Researcher: The target is an RNA-binding S4 domain-containing protein from Alphaproteobacteria: MRIDRYLHCIRLIKSRTQAQALIEEGRTRIDGKRVEKVSEPVRVGSTIALPLRGEVRVLRVLALPTRRGPAPEARACYEELPESRPVDGTERPQ

The starting antibody Fv, numbered sequentially along its heavy (HC) and light (LC) chains, is: VH: EVQLVQSGAEVKKPGSSVKVSCKASGGTFNRYGFSWVRQAPGQGLEWMGGINLRYGTTNYAQKFQGRVTITADESTSTAYMELSSLRSEDTAVYYCARTISSSRETPSYVDSWGQGTLVTVSS VL: NFMLTQPHSVSESPGKTVTISCTRSSGSVGVFPVYWYQQRPGSAPTTVIYRNNERASGVPDRFSGSIDSSSNSASLTISGLKTEDEADYYCQSTDYSRDTLVFGGGTKLTVL

Computed backbone of the complex, before any changes:
């Protein structure tokens, strides 16, 4: 599933255009690798690090939604990784 | 490794209150949730409520609404649960539980448990 | 809101396989993850299965989790039973509308 669509479908970003703009800033990572394309694939078990509102959020992908559904379905698609370091650190999420 | 160390066992009279503490070591305290789960003798696990320190929110099970207060002190990495108007059926082991959440302040699961605190309510 | 229903008890002999069911009353187990906890007598619970089927660190591979959409249930399966597996087992899921943890009633596993 494309990362720009994923971030929109899980209700983390309000529009797909905003998700694309965020990714194009070049500070988003999947499994520790910098994301270069808005179409970069996301898989179940992937770790996503992205900057949001002045902090880096790190999450684990639990499910790939087929649509932008109700908020409970979106929240069930991922979990926070509280001990993960920002993208510019040397430490990876566990 | 995270460790959750709870305060010692208590014996209380009906109508009184109890406050149980849970000191966390390991991890970044203010990035987690902390729930309280009780277990009456011979019974199952019952979620009472929790605090999410990352989002500054508190939720209580409907059964305990109005009798339970859950707080935390970030400077000492300690979570607290206070249960008021105690009855004999409140006799239980009270567990603190560190929780992992989604970004919407919702607890998903428990990643670490305290050792439990026995509270006995007897006349 | 929903309930998680478990059998009260199960028993089986050492070396055999047991399955503990956890039936969700509403909302799909395919959408909302299930977690499993083990509680040995006199001890605090420990997490054994994350997110339907992921073993926690240190949990033997004879423990496994699964879900079945047709019965809307999760299962904990323990093969090669040992006497040390005698414990209470709880399933858990989240109510994302009320922001609560929901536990099943628990299953007492006896190893005869």

Modeller: All structures and binding outcomes here are computed, and none is measured.

Researcher: True or false: HC R104→I + HC E105→Y + LC R98→T would outperform the starting design, our template.

Modeller: False, it is predicted to underperform badly. HC R104 rests against target R75 despite their like charges, while the other two have no steady contact. The variant has no reliable pose, and no single edit can be blamed.

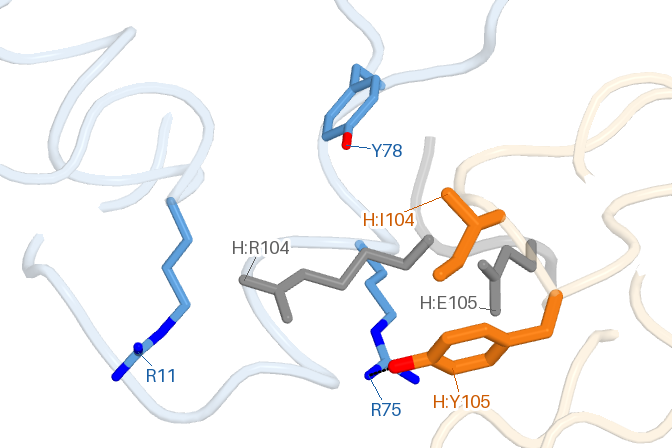
HC R104→I + HC E105→Y near target R11, R75 and Y78, with old side chains gray, new ones orange and target residues blue. In every panel, a dashed line is a polar contact in that particular model; only those that persist from model to model count as bonds in the text.

Researcher: Can HC Y32→H out-bind the template?

Modeller: No, it falls far short in the prediction. This CDR-H1 tyrosine lies against target P82 and E83 and hydrogen-bonds to the latter. With histidine, no convincing complex forms, perhaps because the smaller, more polar ring covers the proline poorly.

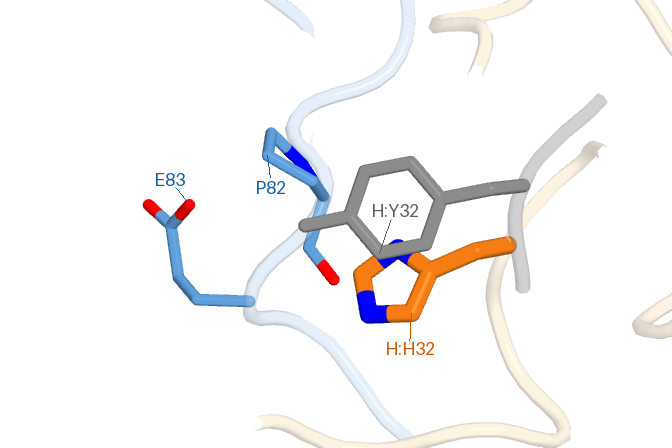
HC Y32→H beside target P82 and E83.

Researcher: Does HC S103→M gain or lose affinity?

Modeller: It loses predicted affinity. The CDR-H3 serine hydrogen-bonds to target Y78. Methionine touches target L12, R57, Y78 and E80 but gives up that bond, and the wider packing apparently does not compensate.

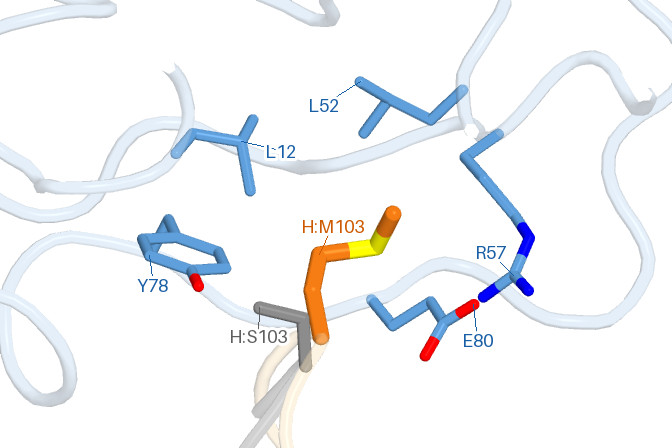
HC S103→M among target L12, L52, R57, Y78 and E80.

Researcher: Quick check on HC Y109→R: gain, loss, or wash?

Modeller: A predicted gain, so this becomes the template. In CDR-H3, packing against target E79 gives way to a salt bridge with it. That pairing seems to outweigh the nearby positive charge of target R60 and the loss of hydrogen bonds from HC T28 and HC Y32 to target E83.

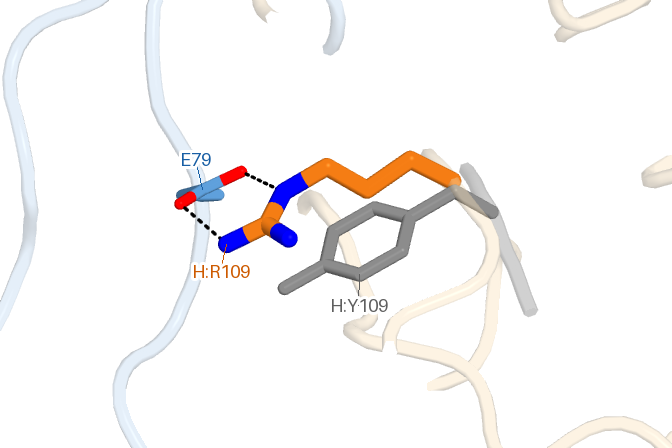
HC Y109→R beside target E79.

Researcher: Is HC I100→P worth pursuing?

Modeller: No, it is predicted to bind worse. Both residues touch target E79, but HC S102 loses its hydrogen bond to the target R75 backbone, even as HC T106 gains one to that residue. Proline may constrain CDR-H3 unfavorably.

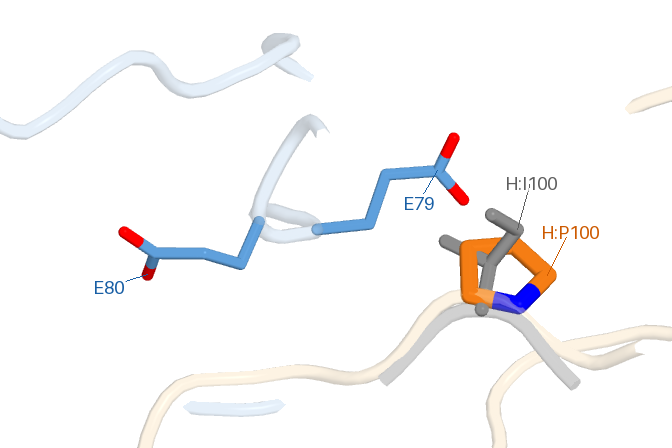
HC I100→P near target E79 and E80.

Researcher: True or false: LC N52→M would outperform the template.

Modeller: False, the two are predicted to tie, and the template stays. Neither residue at this CDR-L2 position holds a steady target contact, though neighboring LC R51 shifts its packing from target V44 to R60.

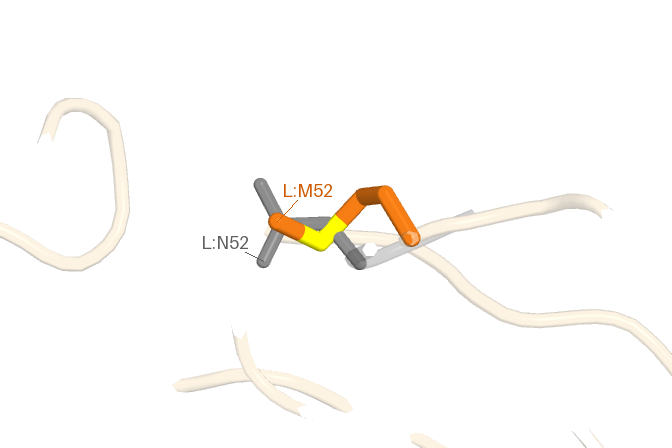
LC N52→M, with no target residue close enough to draw.

Researcher: Can LC F32→W out-bind the template?

Modeller: No, its modelled binding falls short. Either ring in CDR-L1 covers target P72, E73 and A76 on a helix. The larger one may crowd LC V31, which loses contact with target E73, though heavy-chain contacts also rearrange.

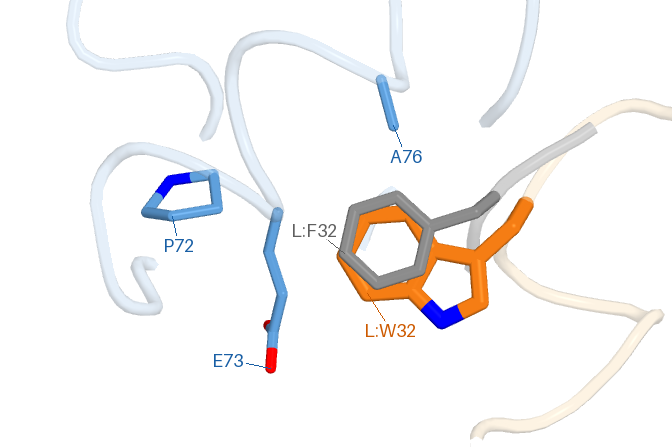
LC F32→W against target P72, E73 and A76.

Researcher: Explain whether LC V31→W + LC Y35→E + LC R51→E gains or loses affinity.

Modeller: It loses a great deal of predicted affinity. In the template, LC V31 touches target E73, LC Y35 grazes target L62 and E79, and LC R51 lies on target V44 and L62. The variant cannot be placed confidently. Two new carboxylates near target E79 could repel it, but the bulky tryptophan may also matter.

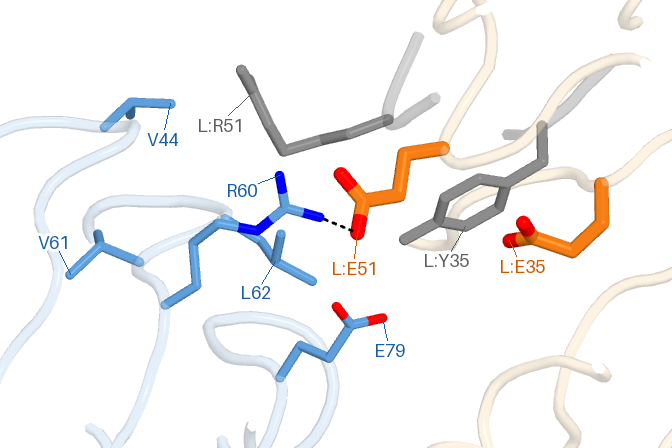
LC R51→E + LC Y35→E near target V44, R60, V61, L62 and E79.

Researcher: LC R51→V: gain, loss, or wash?

Modeller: A computed gain, and the new template. Valine keeps the contact with target L62, drops that with V44, and removes a positive charge beside target R60. A small nonpolar residue plausibly suits the leucine while relieving repulsion. HC T28 and HC Y32 also regain their hydrogen bonds to target E83.

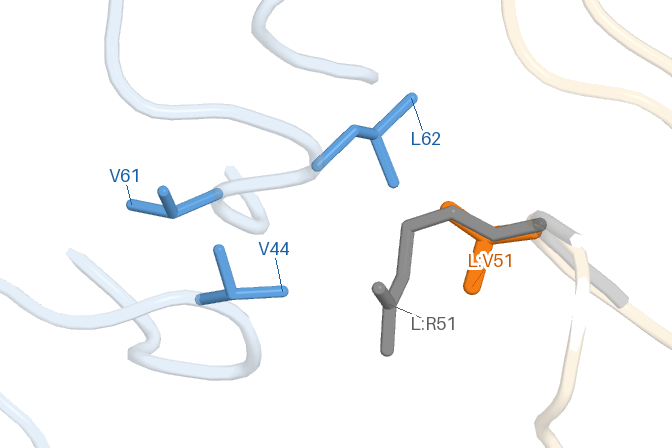
LC R51→V near target V44, V61 and L62.

Researcher: Is HC I100→P worth pursuing on this template?

Modeller: No, it is expected to bind far worse. Isoleucine here touches target E79 and P82, whereas proline reaches only the former. The pose shifts and the hydrogen bonds to target E83 disappear, again suggesting that proline distorts the loop.

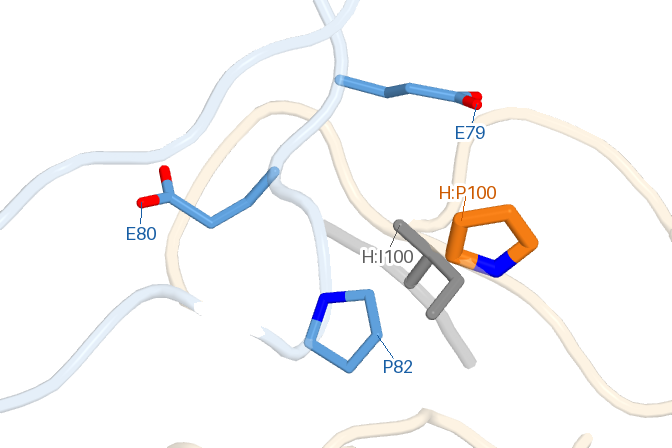
HC I100→P near target E79, E80 and P82.

Researcher: True or false: LC L101→W would outperform the template.

Modeller: False, it is predicted to underperform. This CDR-L3 position has no steady target contact before or after. The heavy chain trades bonds to target E83 for contact with S84, but that also accompanies the favorable HC Y109→R, so the contacts leave this loss unexplained.

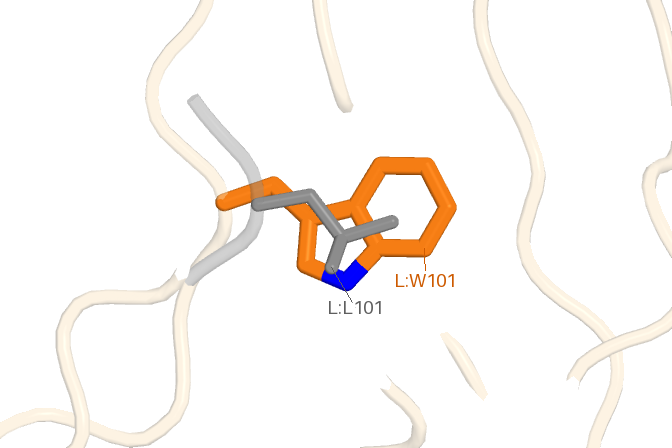
LC L101→W, with no target residue within drawing range.

Researcher: Can HC I100→V + HC S101→A + HC R109→K out-bind the template?

Modeller: No, it falls short in predicted binding. Valine loses isoleucine's contact with target P82. Alanine keeps the backbone hydrogen bond to target E80, and lysine keeps the salt bridge to target E79 but sits near positive R60. CDR-H1 contacts with target E83 also thin out. The edits' separate effects are unknown.

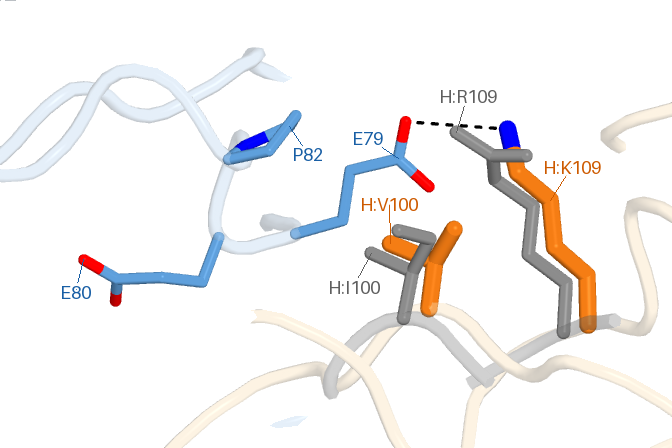
HC I100→V + HC R109→K near target E79, E80 and P82.

Researcher: Does HC G27→N + HC Y55→K + LC Y35→S gain or lose affinity?

Modeller: It gains predicted affinity, and all three edits enter the template. The old residues only brush the target: HC G27 at E83, HC Y55 at E55, R57 and E80, and LC Y35 at L62 and E79. Their replacements make no steady contact. However, HC R54 in CDR-H2 gains hydrogen bonds to the backbone of target L81, P82 and S84, while CDR-H1 loses those to target E83. The benefit may therefore be indirect, and no one edit can claim it.

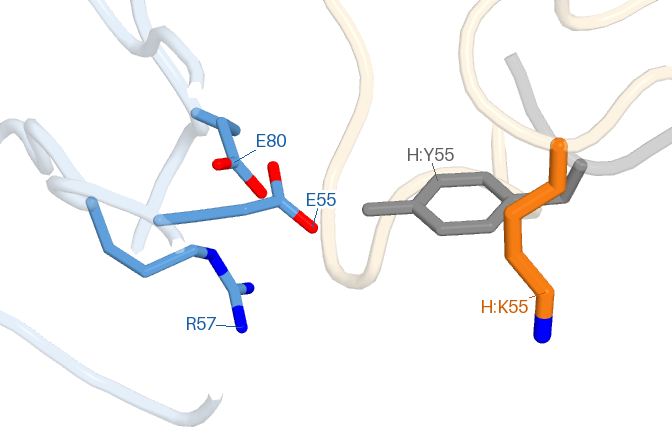
HC Y55→K near target E55, R57 and E80.

Researcher: Quick check on HC S102→Y: gain, loss, or wash?

Modeller: A large predicted loss. This CDR-H3 serine hydrogen-bonds to the backbone of target R75 and Y78. Tyrosine instead lies against target E80, S84 and R85, bonding to the S84 backbone. Its ring probably cannot fit where the small hydroxyl sits.

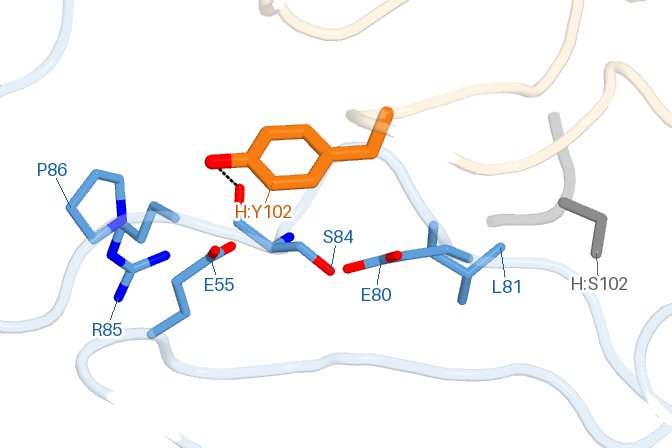
HC S102→Y, with the old binder laid onto the new pose, near target E55, E80, L81, S84, R85 and P86.

Researcher: Is HC R31→E + LC Y50→L + LC V51→L worth pursuing?

Modeller: No, its computed binding is far worse. HC E31 still touches target P82 but loses arginine's hydrogen bond to that backbone, plausibly because a carboxylate cannot donate one. Framework position LC 50 loses a glancing contact with target R60, while LC L51 stays on target L62. HC R54 also loses its bonds to target P82 and S84. Any of the edits could contribute.

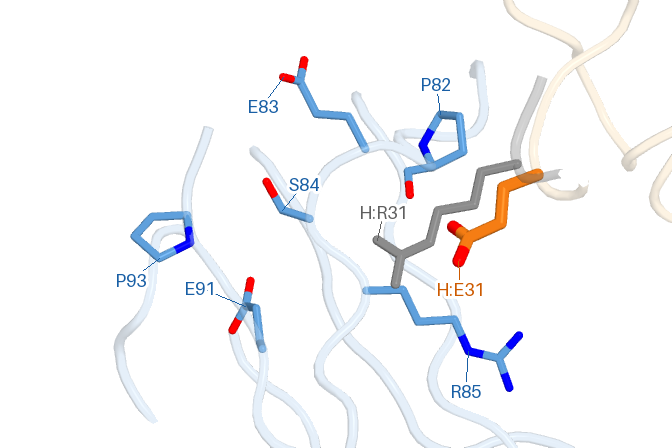
HC R31→E near target P82, E83, S84, R85, E91 and P93.

Researcher: True or false: HC T106→A would outperform the template.

Modeller: False, it is expected to underperform. Threonine only skims target R75, and alanine has no steady contact. HC S102 stops packing against target R75, and LC E54 loses its salt bridge to target R60, so threonine may help position CDR-H3.

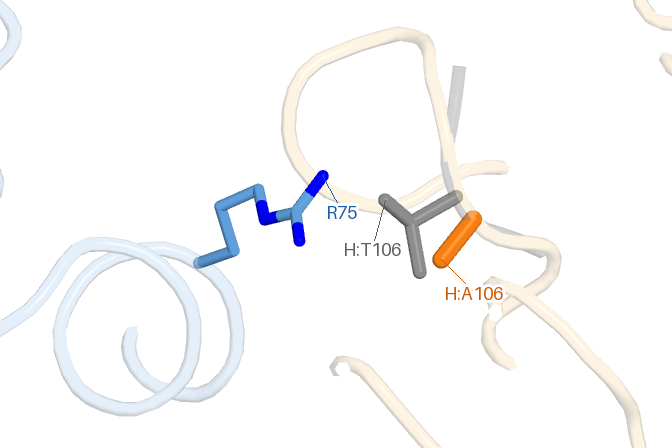
HC T106→A near target R75.

Researcher: Can HC R31→N out-bind the template?

Modeller: No, it ties in the prediction, so arginine stays. Asparagine preserves both the packing against target P82 and the hydrogen bond to its backbone, suggesting that a donor matters more here than a charge. HC R54 loses its bonds to target P82 and S84 without evident cost.

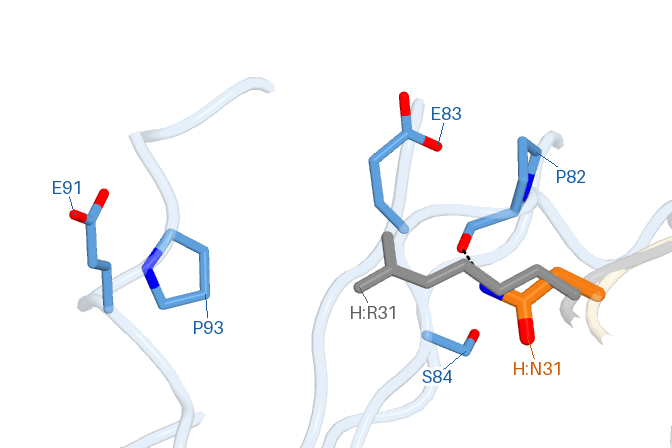
HC R31→N near target P82, E83, S84, E91 and P93.

Researcher: Which design is best overall?

Modeller: The one carrying HC G27→N + HC Y55→K + HC Y109→R + LC Y35→S + LC R51→V. It is predicted to bind far better than the start, with a confidently modelled interface. Its sequence is: VH: EVQLVQSGAEVKKPGSSVKVSCKASGNTFNRYGFSWVRQAPGQGLEWMGGINLRKGTTNYAQKFQGRVTITADESTSTAYMELSSLRSEDTAVYYCARTISSSRETPSRVDSWGQGTLVTVSS VL: NFMLTQPHSVSESPGKTVTISCTRSSGSVGVFPVSWYQQRPGSAPTTVIYVNNERASGVPDRFSGSIDSSSNSASLTISGLKTEDEADYYCQSTDYSRDTLVFGGGTKLTVL

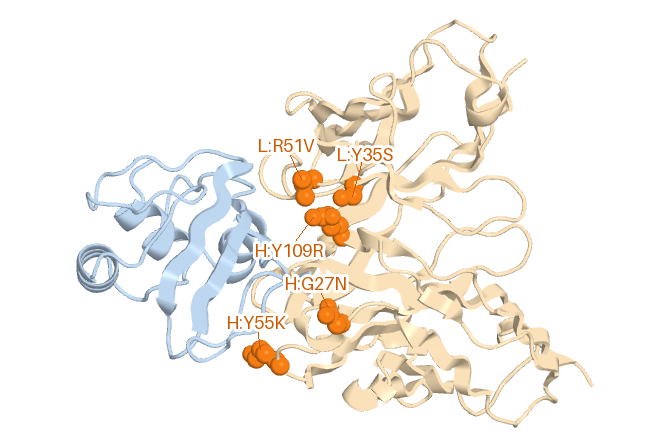
The final complex, with the target pale blue, the binder pale orange and side chains that differ from the start as orange spheres.

Researcher: What does this target want from a binder?

Modeller: The predictions favor a CDR-H3 fitted closely along target R75 to E80. Small HC S102 bonds to the target backbone, HC S101 pairs its backbone with target E80, and HC I100 packs against target E79. Arginines meet the acids, with HC R109 bridging to target E79 and, in the final design, HC R104 to target E55 and E80.

On one flank, they favor tyrosine at HC 32 and a hydrogen-bond donor at HC 31 against target P82, with HC R54 reaching the nearby backbone. On the other, aromatic LC F32 and LC Y96 cover the target helix, small nonpolar LC V51 meets target L62, and acidic LC E54 and LC D99 pair with target R60 and R75, respectively.

They disfavor proline at HC 100, histidine at HC 32, alanine at HC 106, and the bulkier residues tried at HC 102, HC 103, LC 32 and LC 101. New acids at HC 31, LC 35 and LC 51 also look risky, though that evidence comes only from combined edits.